The target was a DUF2249 domain-containing protein from Hyphomicrobiales, or possibly one domain of it: MPLDTTAPLSVLDVRRLPCELRRATIIESFDALEPGQALEIVNSFDPVPLRQHFEERTLVGFGWDYLEQGPDIWRIRLTRR

The starting binder was an antibody Fv, made of VH and VL: VH: QVQLVQSGAEVKKPGSSVKVSCKASGGTLSNLIISWVRQAPGQGLEWMGWILVYGGFTNYAQKFQGRVIITADESSNTAYMELNSLKSEDTAVYYCAKIQAIFSSSSSSPSSFVFKIWGQGTMVTVSS VL: DIVLTQTPLSLPVSLGDQASISCRSSQSVVDPDGKTFLHWYLQKPGQSPKLLIYKASNRASGVPDRFSGSGSGTDFTLKISRVEAEDLGVYFCSQISETLVGTFGAGTKLELK

Predicted complex (target, then binder):
Amino acid sequence: MPLDTTAPLSVLDVRRLPCELRRATIIESFDALEPGQALEIVNSFDPVPLRQHFEERTLVGFGWDYLEQGPDIWRIRLTRR
Amino acid sequence: QVQLVQSGAEVKKPGSSVKVSCKASGGTLSNLIISWVRQAPGQGLEWMGWILVYGGFTNYAQKFQGRVIITADESSNTAYMELNSLKSEDTAVYYCAKIQAIFSSSSSSPSSFVFKIWGQGTMVTVSS
Amino acid sequence: DIVLTQTPLSLPVSLGDQASISCRSSQSVVDPDGKTFLHWYLQKPGQSPKLLIYKASNRASGVPDRFSGSGSGTDFTLKISRVEAEDLGVYFCSQISETLVGTFGAGTKLELK
């Protein structure tokens, strides 16, 4: 059976953080996940450089699912596989 | 899990400088936000500043602006706090601490943070 | 510019007593959604501080259920239902701002009578 999509997601809302702190906060939070766990990121823009960071990492699988695609609020489910 | 191991105790004269190290193990420093906090004998905790190792961004408490320099060396996985122009009132235990984001069950909540992991502390004694 | 005021500064107890520690903030540490950014740390003698309670009422991993936190807005309370010897030390309330500036209360020393 696929992952249970009705389970609550942990939510990390970075919109009030200075932009320079958002990337590190998200990466550290992802690295603290167990395989199969996910977090929802809430951001004020599409964090394309962050997605590219995860795509360049070859040792840990990830899922990237847009839950809301702006224009003002961007919600992404970031899953550790 | 990340552990933070600090350099050993130091005895310094007034007017000199001290540089305390904080080495991360069990994880890389590059994505961490490391804060420095001191505690004078018998006193409370006093925030000094932080560094985001990626990008080299820092923020210092106004009390220490101009005297504190917080740096990091990714190759040695170590953060540093340097305090200049030491005075006797700078005698304290100096801690490094990792800042950790707290998750929310609601997507409308702002982020929150804690000092999750602390180094063992470094006693710095400033005396003539 | 948040100031955290703890009372009492010293709390003498006997083992098995109930203990109550107060923390008051100069500004609300509750966001518009009612989420609370006030946290509690315990510093045991000779040790570094350790996270005890986060977001006013959530116990950190490994913290016994005799510890409970409550409060909102500007007034917060930490309670210990039955004090044990391992609970002795200094309790600090704290918050971290959106720019990651840390603020600590002055501490409450829990000590034997």

The site combined a helical stretch of the target, around Leu21, Ala24 and Glu28, with strand residues Val11 to Asp13 and a loop carrying Arg16 and Leu17. CDR-H2 and CDR-L3 met at target Leu21, while the long CDR-H3 reached along the strand. Numbering here is sequential along each chain. Structures and binding changes alike came from a model's predictions for each variant, not from measurement.

The first mutant combined VH p.Leu52Tyr with VH p.Pro110Val, and its predicted binding was weaker than the starting design's. Leu52 had rested against target Leu21 and Ala24, and Pro110 against target Arg16. The mutant could not be placed reliably. Tyrosine may have crowded the helix, or losing proline may have loosened CDR-H3.

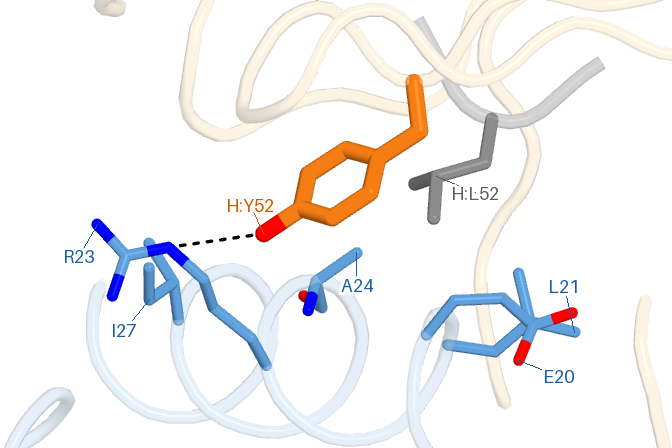
VH p.Leu52Tyr is shown near target Leu21 and Ala24, with the old side chain gray, the new one orange and target residues blue. In every panel, a dashed line is a polar contact in that particular model; some don't hold up in repeat predictions, and the text doesn't count them.

VH p.Ser106Tyr also weakened predicted binding. This CDR-H3 serine had only grazed target Val11, and the tyrosine's position was uncertain, so the contacts did not explain the loss.

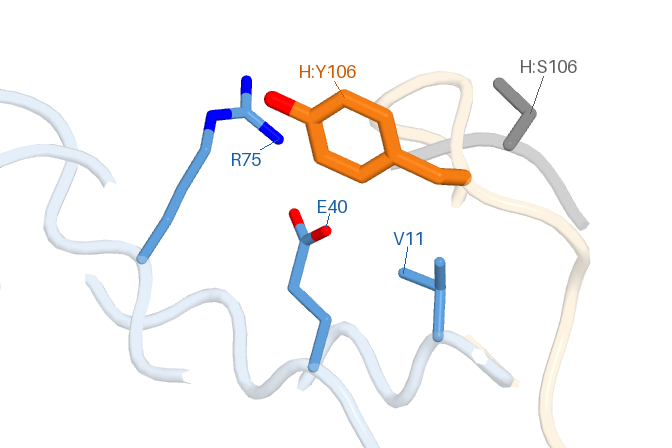
VH p.Ser106Tyr is laid onto the earlier pose beside target Val11, Glu40 and Arg75.

With VH p.Ser105Gly and VL p.Glu98Arg together, predicted binding fell. Ser105 had no lasting contact, but Glu98 had formed a salt bridge with target Arg16. Facing one arginine with another could have turned attraction into repulsion, although no dependable structure emerged and the glycine may have contributed.

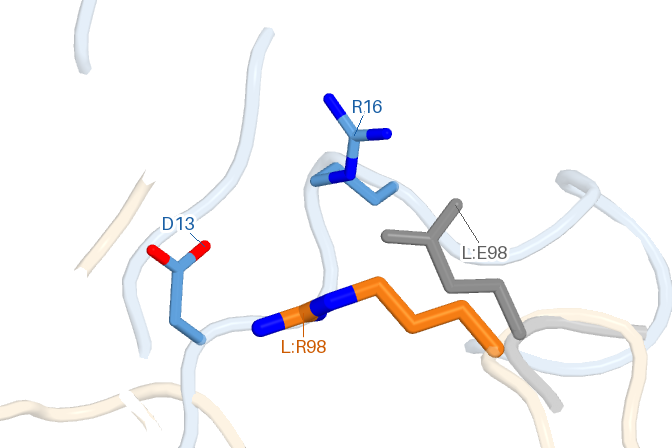
VL p.Glu98Arg is overlaid on the earlier pose with target Asp13 and Arg16.

Next came VH p.Ser106Gly, predicted to bind more weakly than the start. What became of the light touch on target Val11 was unclear. Since both a larger and a smaller residue had lost ground here, serine may have helped shape the loop.

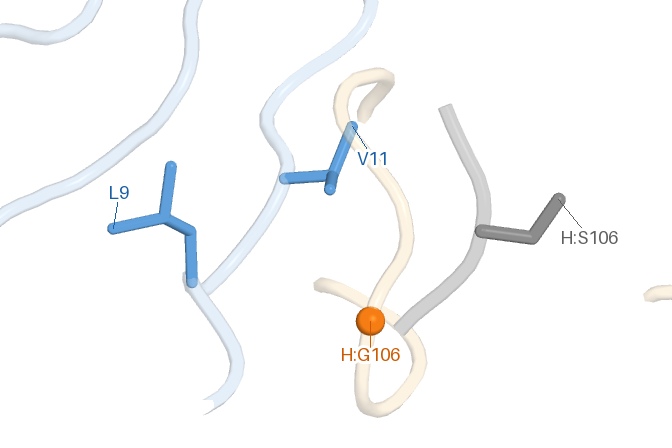
VH p.Ser106Gly appears on the earlier pose near target Leu9 and Val11.

Pairing VH p.Ser109Ala with VH p.Phe113His gave weaker predicted binding. Ser109 had only brushed target Asp13, whereas Phe113 had lain against target Leu17 and Thr25. The more polar histidine may have suited that patch less well, but two mutations and no trustworthy pose left the cause open.

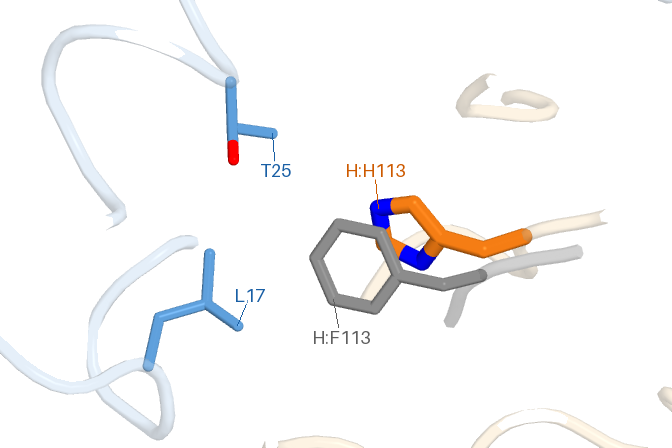
VH p.Phe113His is shown with target Leu17 and Thr25.

Predicted binding also declined with VH p.Ser107Gly plus VH p.Ser111Asp. The backbone of Ser107 had hydrogen-bonded to target Arg75, and Ser111 had used both backbone and side chain to bond to the backbone of target Asp13. The new arrangement was unresolved. Aspartate may have been repelled by Asp13, and glycine may have made the loop too flexible.

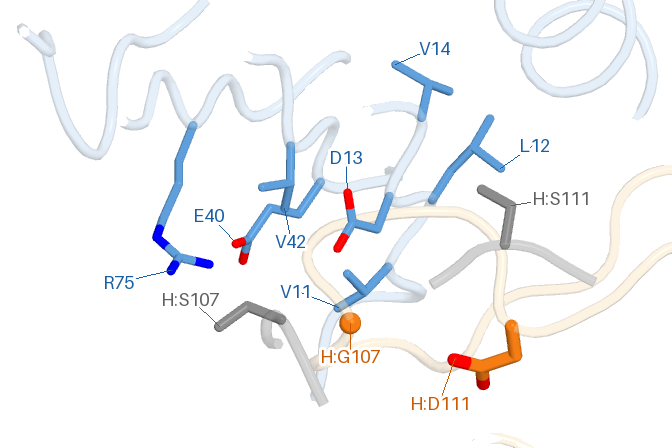
VH p.Ser107Gly and VH p.Ser111Asp are laid onto the earlier pose near target Val11, Asp13 and Arg75.

VH p.Phe103Tyr added just a hydroxyl group, and predicted binding weakened. The phenylalanine had nestled among target Ser10, Leu12, Ser29 and Leu39. The tyrosine could not be located with confidence, but its hydroxyl plausibly lacked room or a hydrogen-bond partner near those leucines.

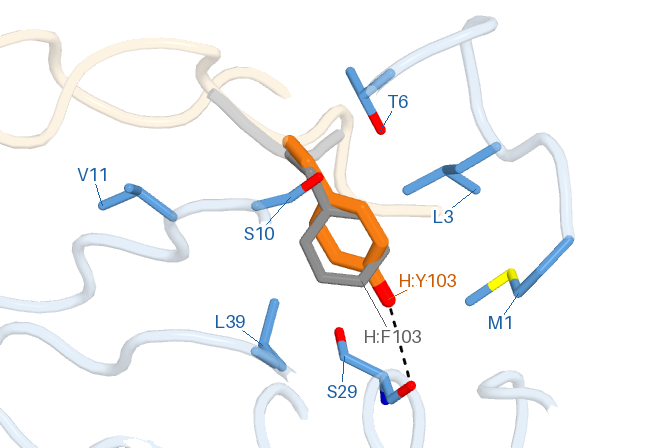
VH p.Phe103Tyr is shown among target Ser10, Val11, Ser29 and Leu39.

In CDR-H2, VH p.Phe57Leu made predicted binding stronger. Leucine leaned on target Glu20 just as phenylalanine had, so no new partner accounted for the gain. Perhaps the smaller side chain fitted more easily against the helix. This mutant replaced the start as the best design so far.

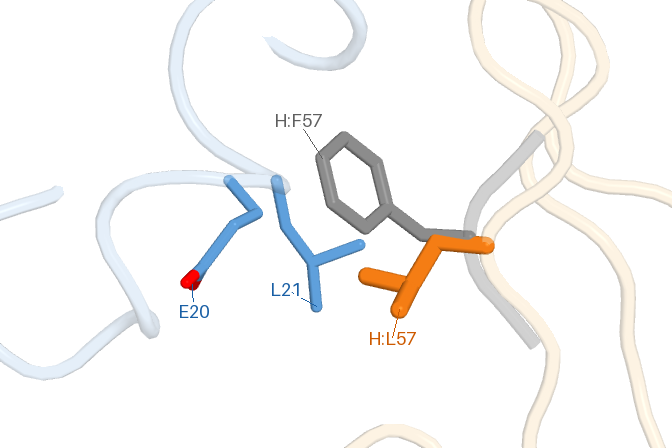
VH p.Phe57Leu is shown beside target Glu20 and Leu21.

On that background, VL p.Leu100Ile left predicted binding much weaker. This CDR-L3 leucine had sat against target Leu21, and the mutant had no well-defined placement. Isoleucine is similarly hydrophobic but branches closer to the backbone, which suggested that shape mattered here.

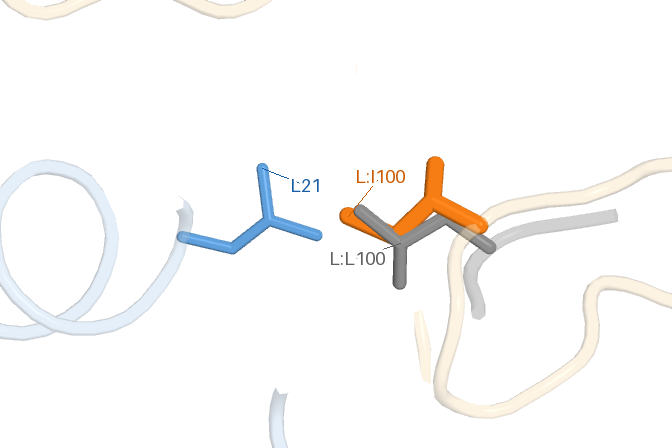
VL p.Leu100Ile is shown with target Leu21.

VH p.Ser107Asn lowered predicted binding. In the best design so far, this serine had merely skimmed target Val11. With no reliable picture of the asparagine, the contacts offered no clear reason.

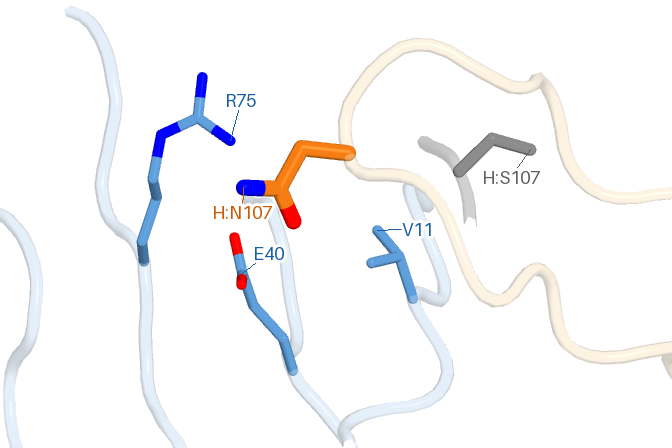
VH p.Ser107Asn is overlaid on the earlier pose near target Val11, Glu40 and Arg75.

For VL p.Leu100Gly, predicted binding dropped sharply. Glycine removed the side chain that had met target Leu21, and the complex could not be modelled confidently. Together with the isoleucine result, this pointed to a need for leucine's particular reach and shape.

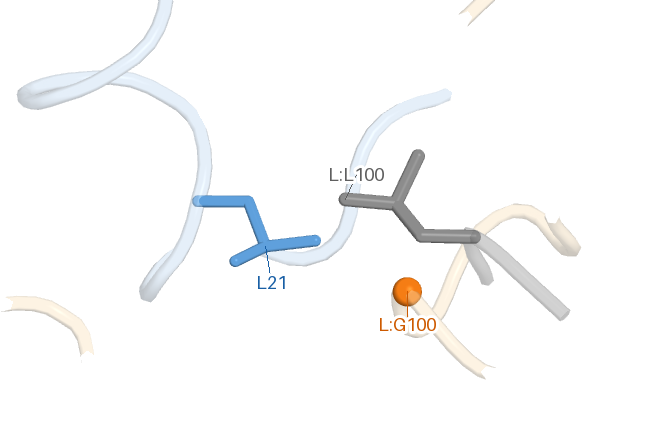
VL p.Leu100Gly is shown next to target Leu21.

Back in CDR-H3, VH p.Ser111Phe produced much stronger predicted binding. Serine had hydrogen-bonded to the backbone of target Asp13, whereas phenylalanine settled against target Leu12 and Leu17. Covering two leucines with an aromatic ring probably outweighed a hydrogen bond that water could also supply. Elsewhere, VH Ile33 gained contact with target Ala24, and VH Phe103 lost contact with target Ser29. Phe111 was carried forward with Leu57.

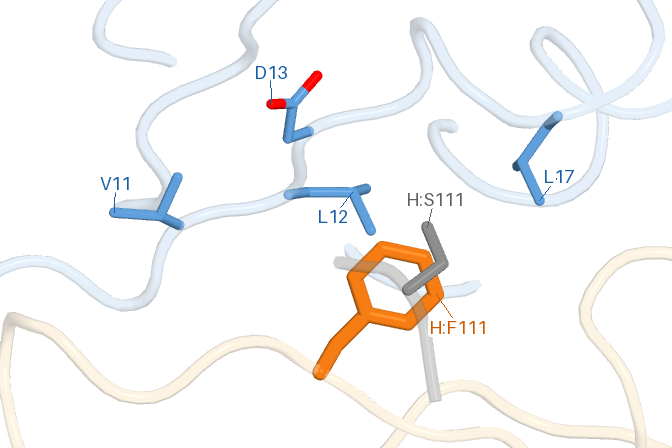
VH p.Ser111Phe is shown near target Leu12, Asp13 and Leu17, with the old binder laid onto the new pose.

Adding VH p.Ser107Arg and VL p.Glu98Asp strengthened predicted binding further. Ser107 had by then rested on target Pro8, and the longer, positive arginine instead formed a salt bridge with target Glu40. Glu98 had been only glancing off target Arg16, Leu17, Pro18 and Leu21, while the shorter aspartate sat against Leu17. VH Leu52 also regained contact with target Ala24. The salt bridge was an appealing explanation, but neither mutation was tested alone. Both joined the best design so far.

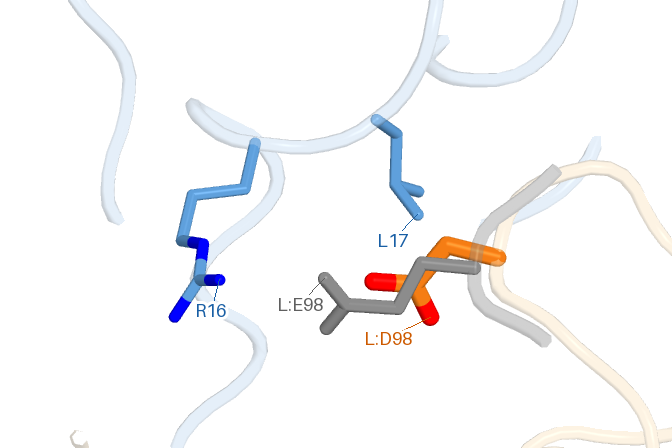
VL p.Glu98Asp is shown beside target Arg16 and Leu17.

The mutant with VH p.Ile33Val and VH p.Phe111Asn was predicted to bind much more weakly. In CDR-H1, Ile33 no longer had a steady contact, and valine just reached target Leu21. Asn111 touched target Leu12 and Asp13 and bonded to the Asp13 backbone, but gave up Leu17. VH Phe103 also lost target Leu12, and VL Asp98 lost target Leu17. Gains elsewhere, including a backbone hydrogen bond from VH Ser104 to target Val11, apparently could not replace that packing.

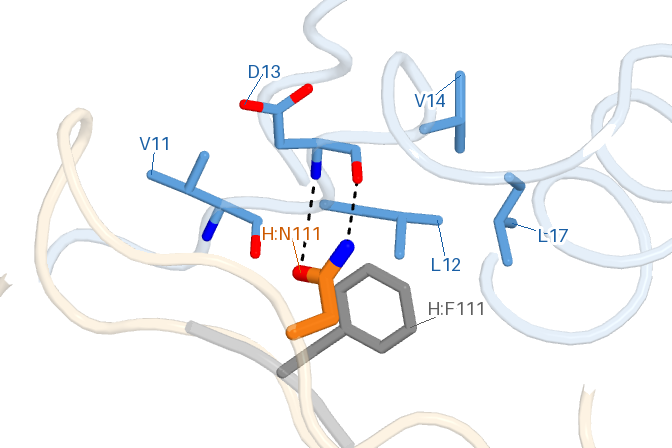
VH p.Phe111Asn is shown with target Val11, Leu12, Asp13, Val14 and Leu17.

When VH p.Phe111Asn came with VL p.Asp31Tyr instead, predicted binding was again far weaker. In CDR-L1, aspartate and tyrosine both merely brushed target Arg16. Asn111 kept target Leu12 and bonded to the Asp13 backbone, while both it and VL Asp98 lost target Leu17. The recurring pattern implicated removal of the aromatic ring, though asparagine was never tried by itself.

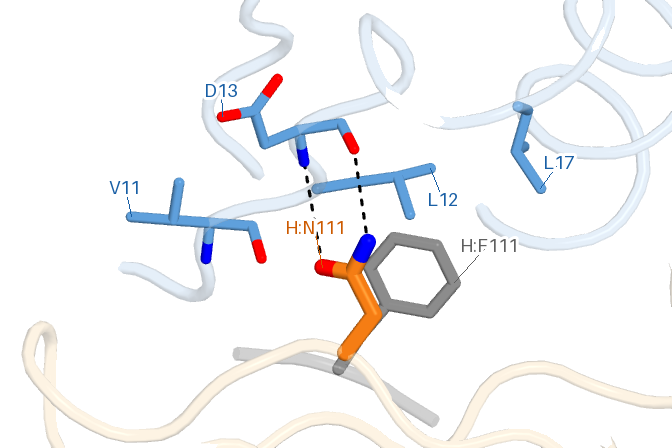
VH p.Phe111Asn is shown near target Leu12, Asp13 and Leu17.

VL p.Thr99Pro reduced predicted binding. Threonine had rested against target Pro18, whereas proline made no persistent contact. VL Asp98 also let go of target Leu17, and VH Leu52 of target Ala24. Proline's constrained backbone may have reshaped CDR-L3 and disturbed the wider fit.

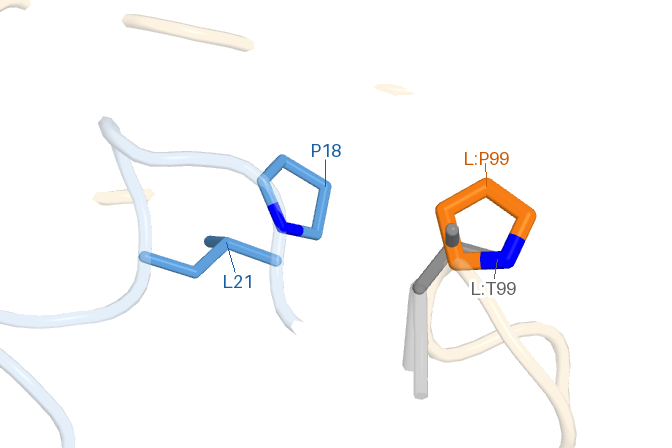
VL p.Thr99Pro is shown with target Pro18 and Leu21.

Together, VH p.Ser30Pro and VH p.Ile99Leu greatly weakened predicted binding. Ser30 had hydrogen-bonded to target Asp31, which proline, lacking a hydroxyl, only grazed. Position 99 stayed in marginal contact with target Glu28. The binder shifted, breaking the VH Arg107 salt bridge to target Glu40 and parting VH Phe103 from target Leu12 and VH Phe111 from target Leu17. Either mutation could have caused that movement.

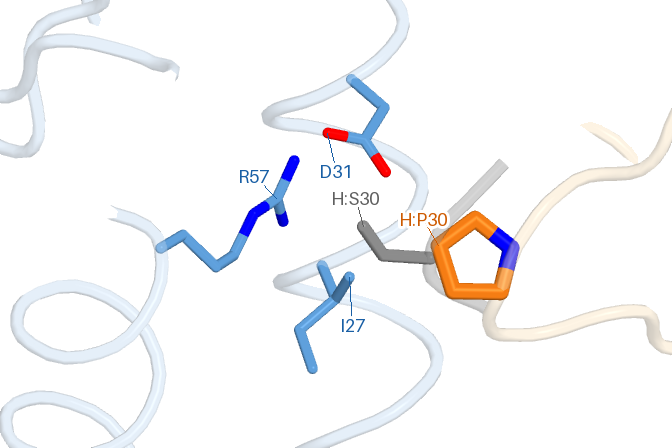
VH p.Ser30Pro is shown near target Ile27, Asp31 and Arg57.

With VH p.Leu57His and VL p.Thr99Ser, predicted binding was essentially unchanged. Histidine lost leucine's contact with target Glu20, and serine traded packing against target Pro18 for a faint touch on Leu21. Those contacts may have been dispensable, although the pairing could have hidden opposing effects. Neither mutation was kept.

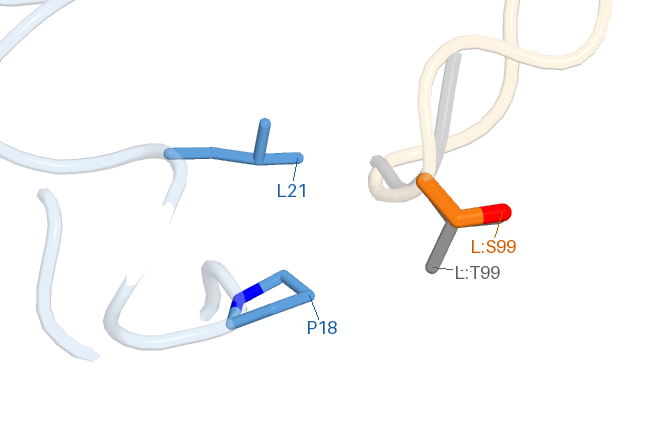
VL p.Thr99Ser is shown beside target Pro18 and Leu21.

The best design overall carried VH p.Phe57Leu, VH p.Ser107Arg, VH p.Ser111Phe and VL p.Glu98Asp: VH: QVQLVQSGAEVKKPGSSVKVSCKASGGTLSNLIISWVRQAPGQGLEWMGWILVYGGLTNYAQKFQGRVIITADESSNTAYMELNSLKSEDTAVYYCAKIQAIFSSSRSSPFSFVFKIWGQGTMVTVSS VL: DIVLTQTPLSLPVSLGDQASISCRSSQSVVDPDGKTFLHWYLQKPGQSPKLLIYKASNRASGVPDRFSGSGSGTDFTLKISRVEAEDLGVYFCSQISDTLVGTFGAGTKLELK

Its predicted binding was much stronger than the starting design's, and its interface was modelled with moderate confidence.

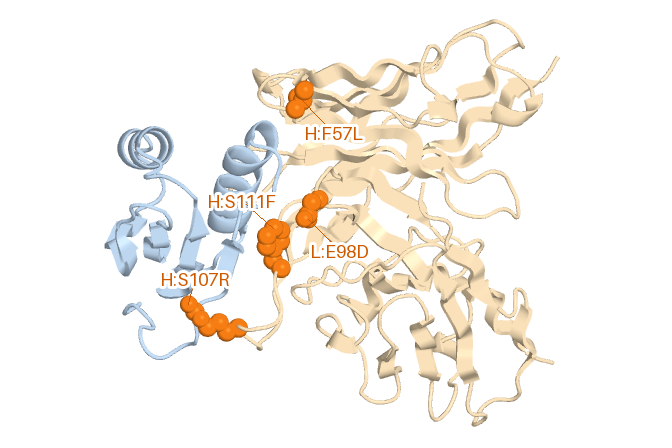
The whole final complex is shown with the target pale blue, the binder pale orange and the side chains that differ from the start as orange spheres.

So what did this target want from a binder? Above all, the predictions favored hydrophobic cover for its leucines. In VH, Phe103 met target Leu12 and Leu39, Phe111 spanned Leu12 and Leu17, and Phe113 lay on Leu17 and Thr25. Phe111 gave the clearest gain from a single mutation. Target Leu21 was covered by VH Trp50, VH Leu52 and VL Leu100, where leucine was strongly preferred to isoleucine or glycine. Beside target Glu20, VH position 57 did better with leucine than with phenylalanine.

Around that core, the favored design matched the target's charges: VH Lys98 with Glu28, VH Arg107 with Glu40, and VL Asp33 with Arg16, along with a hydrogen bond from VH Ser30 to target Asp31. The support for VH Arg107 and VL Asp98 applied only to the pair.

The predictions argued against tyrosine at VH 103, tyrosine or glycine at VH 106, asparagine at VH 107 and proline at VL 99. Less directly, the paired mutations cautioned against arginine facing target Arg16, proline at VH 30, and polar replacements for the phenylalanines at VH 111 and 113.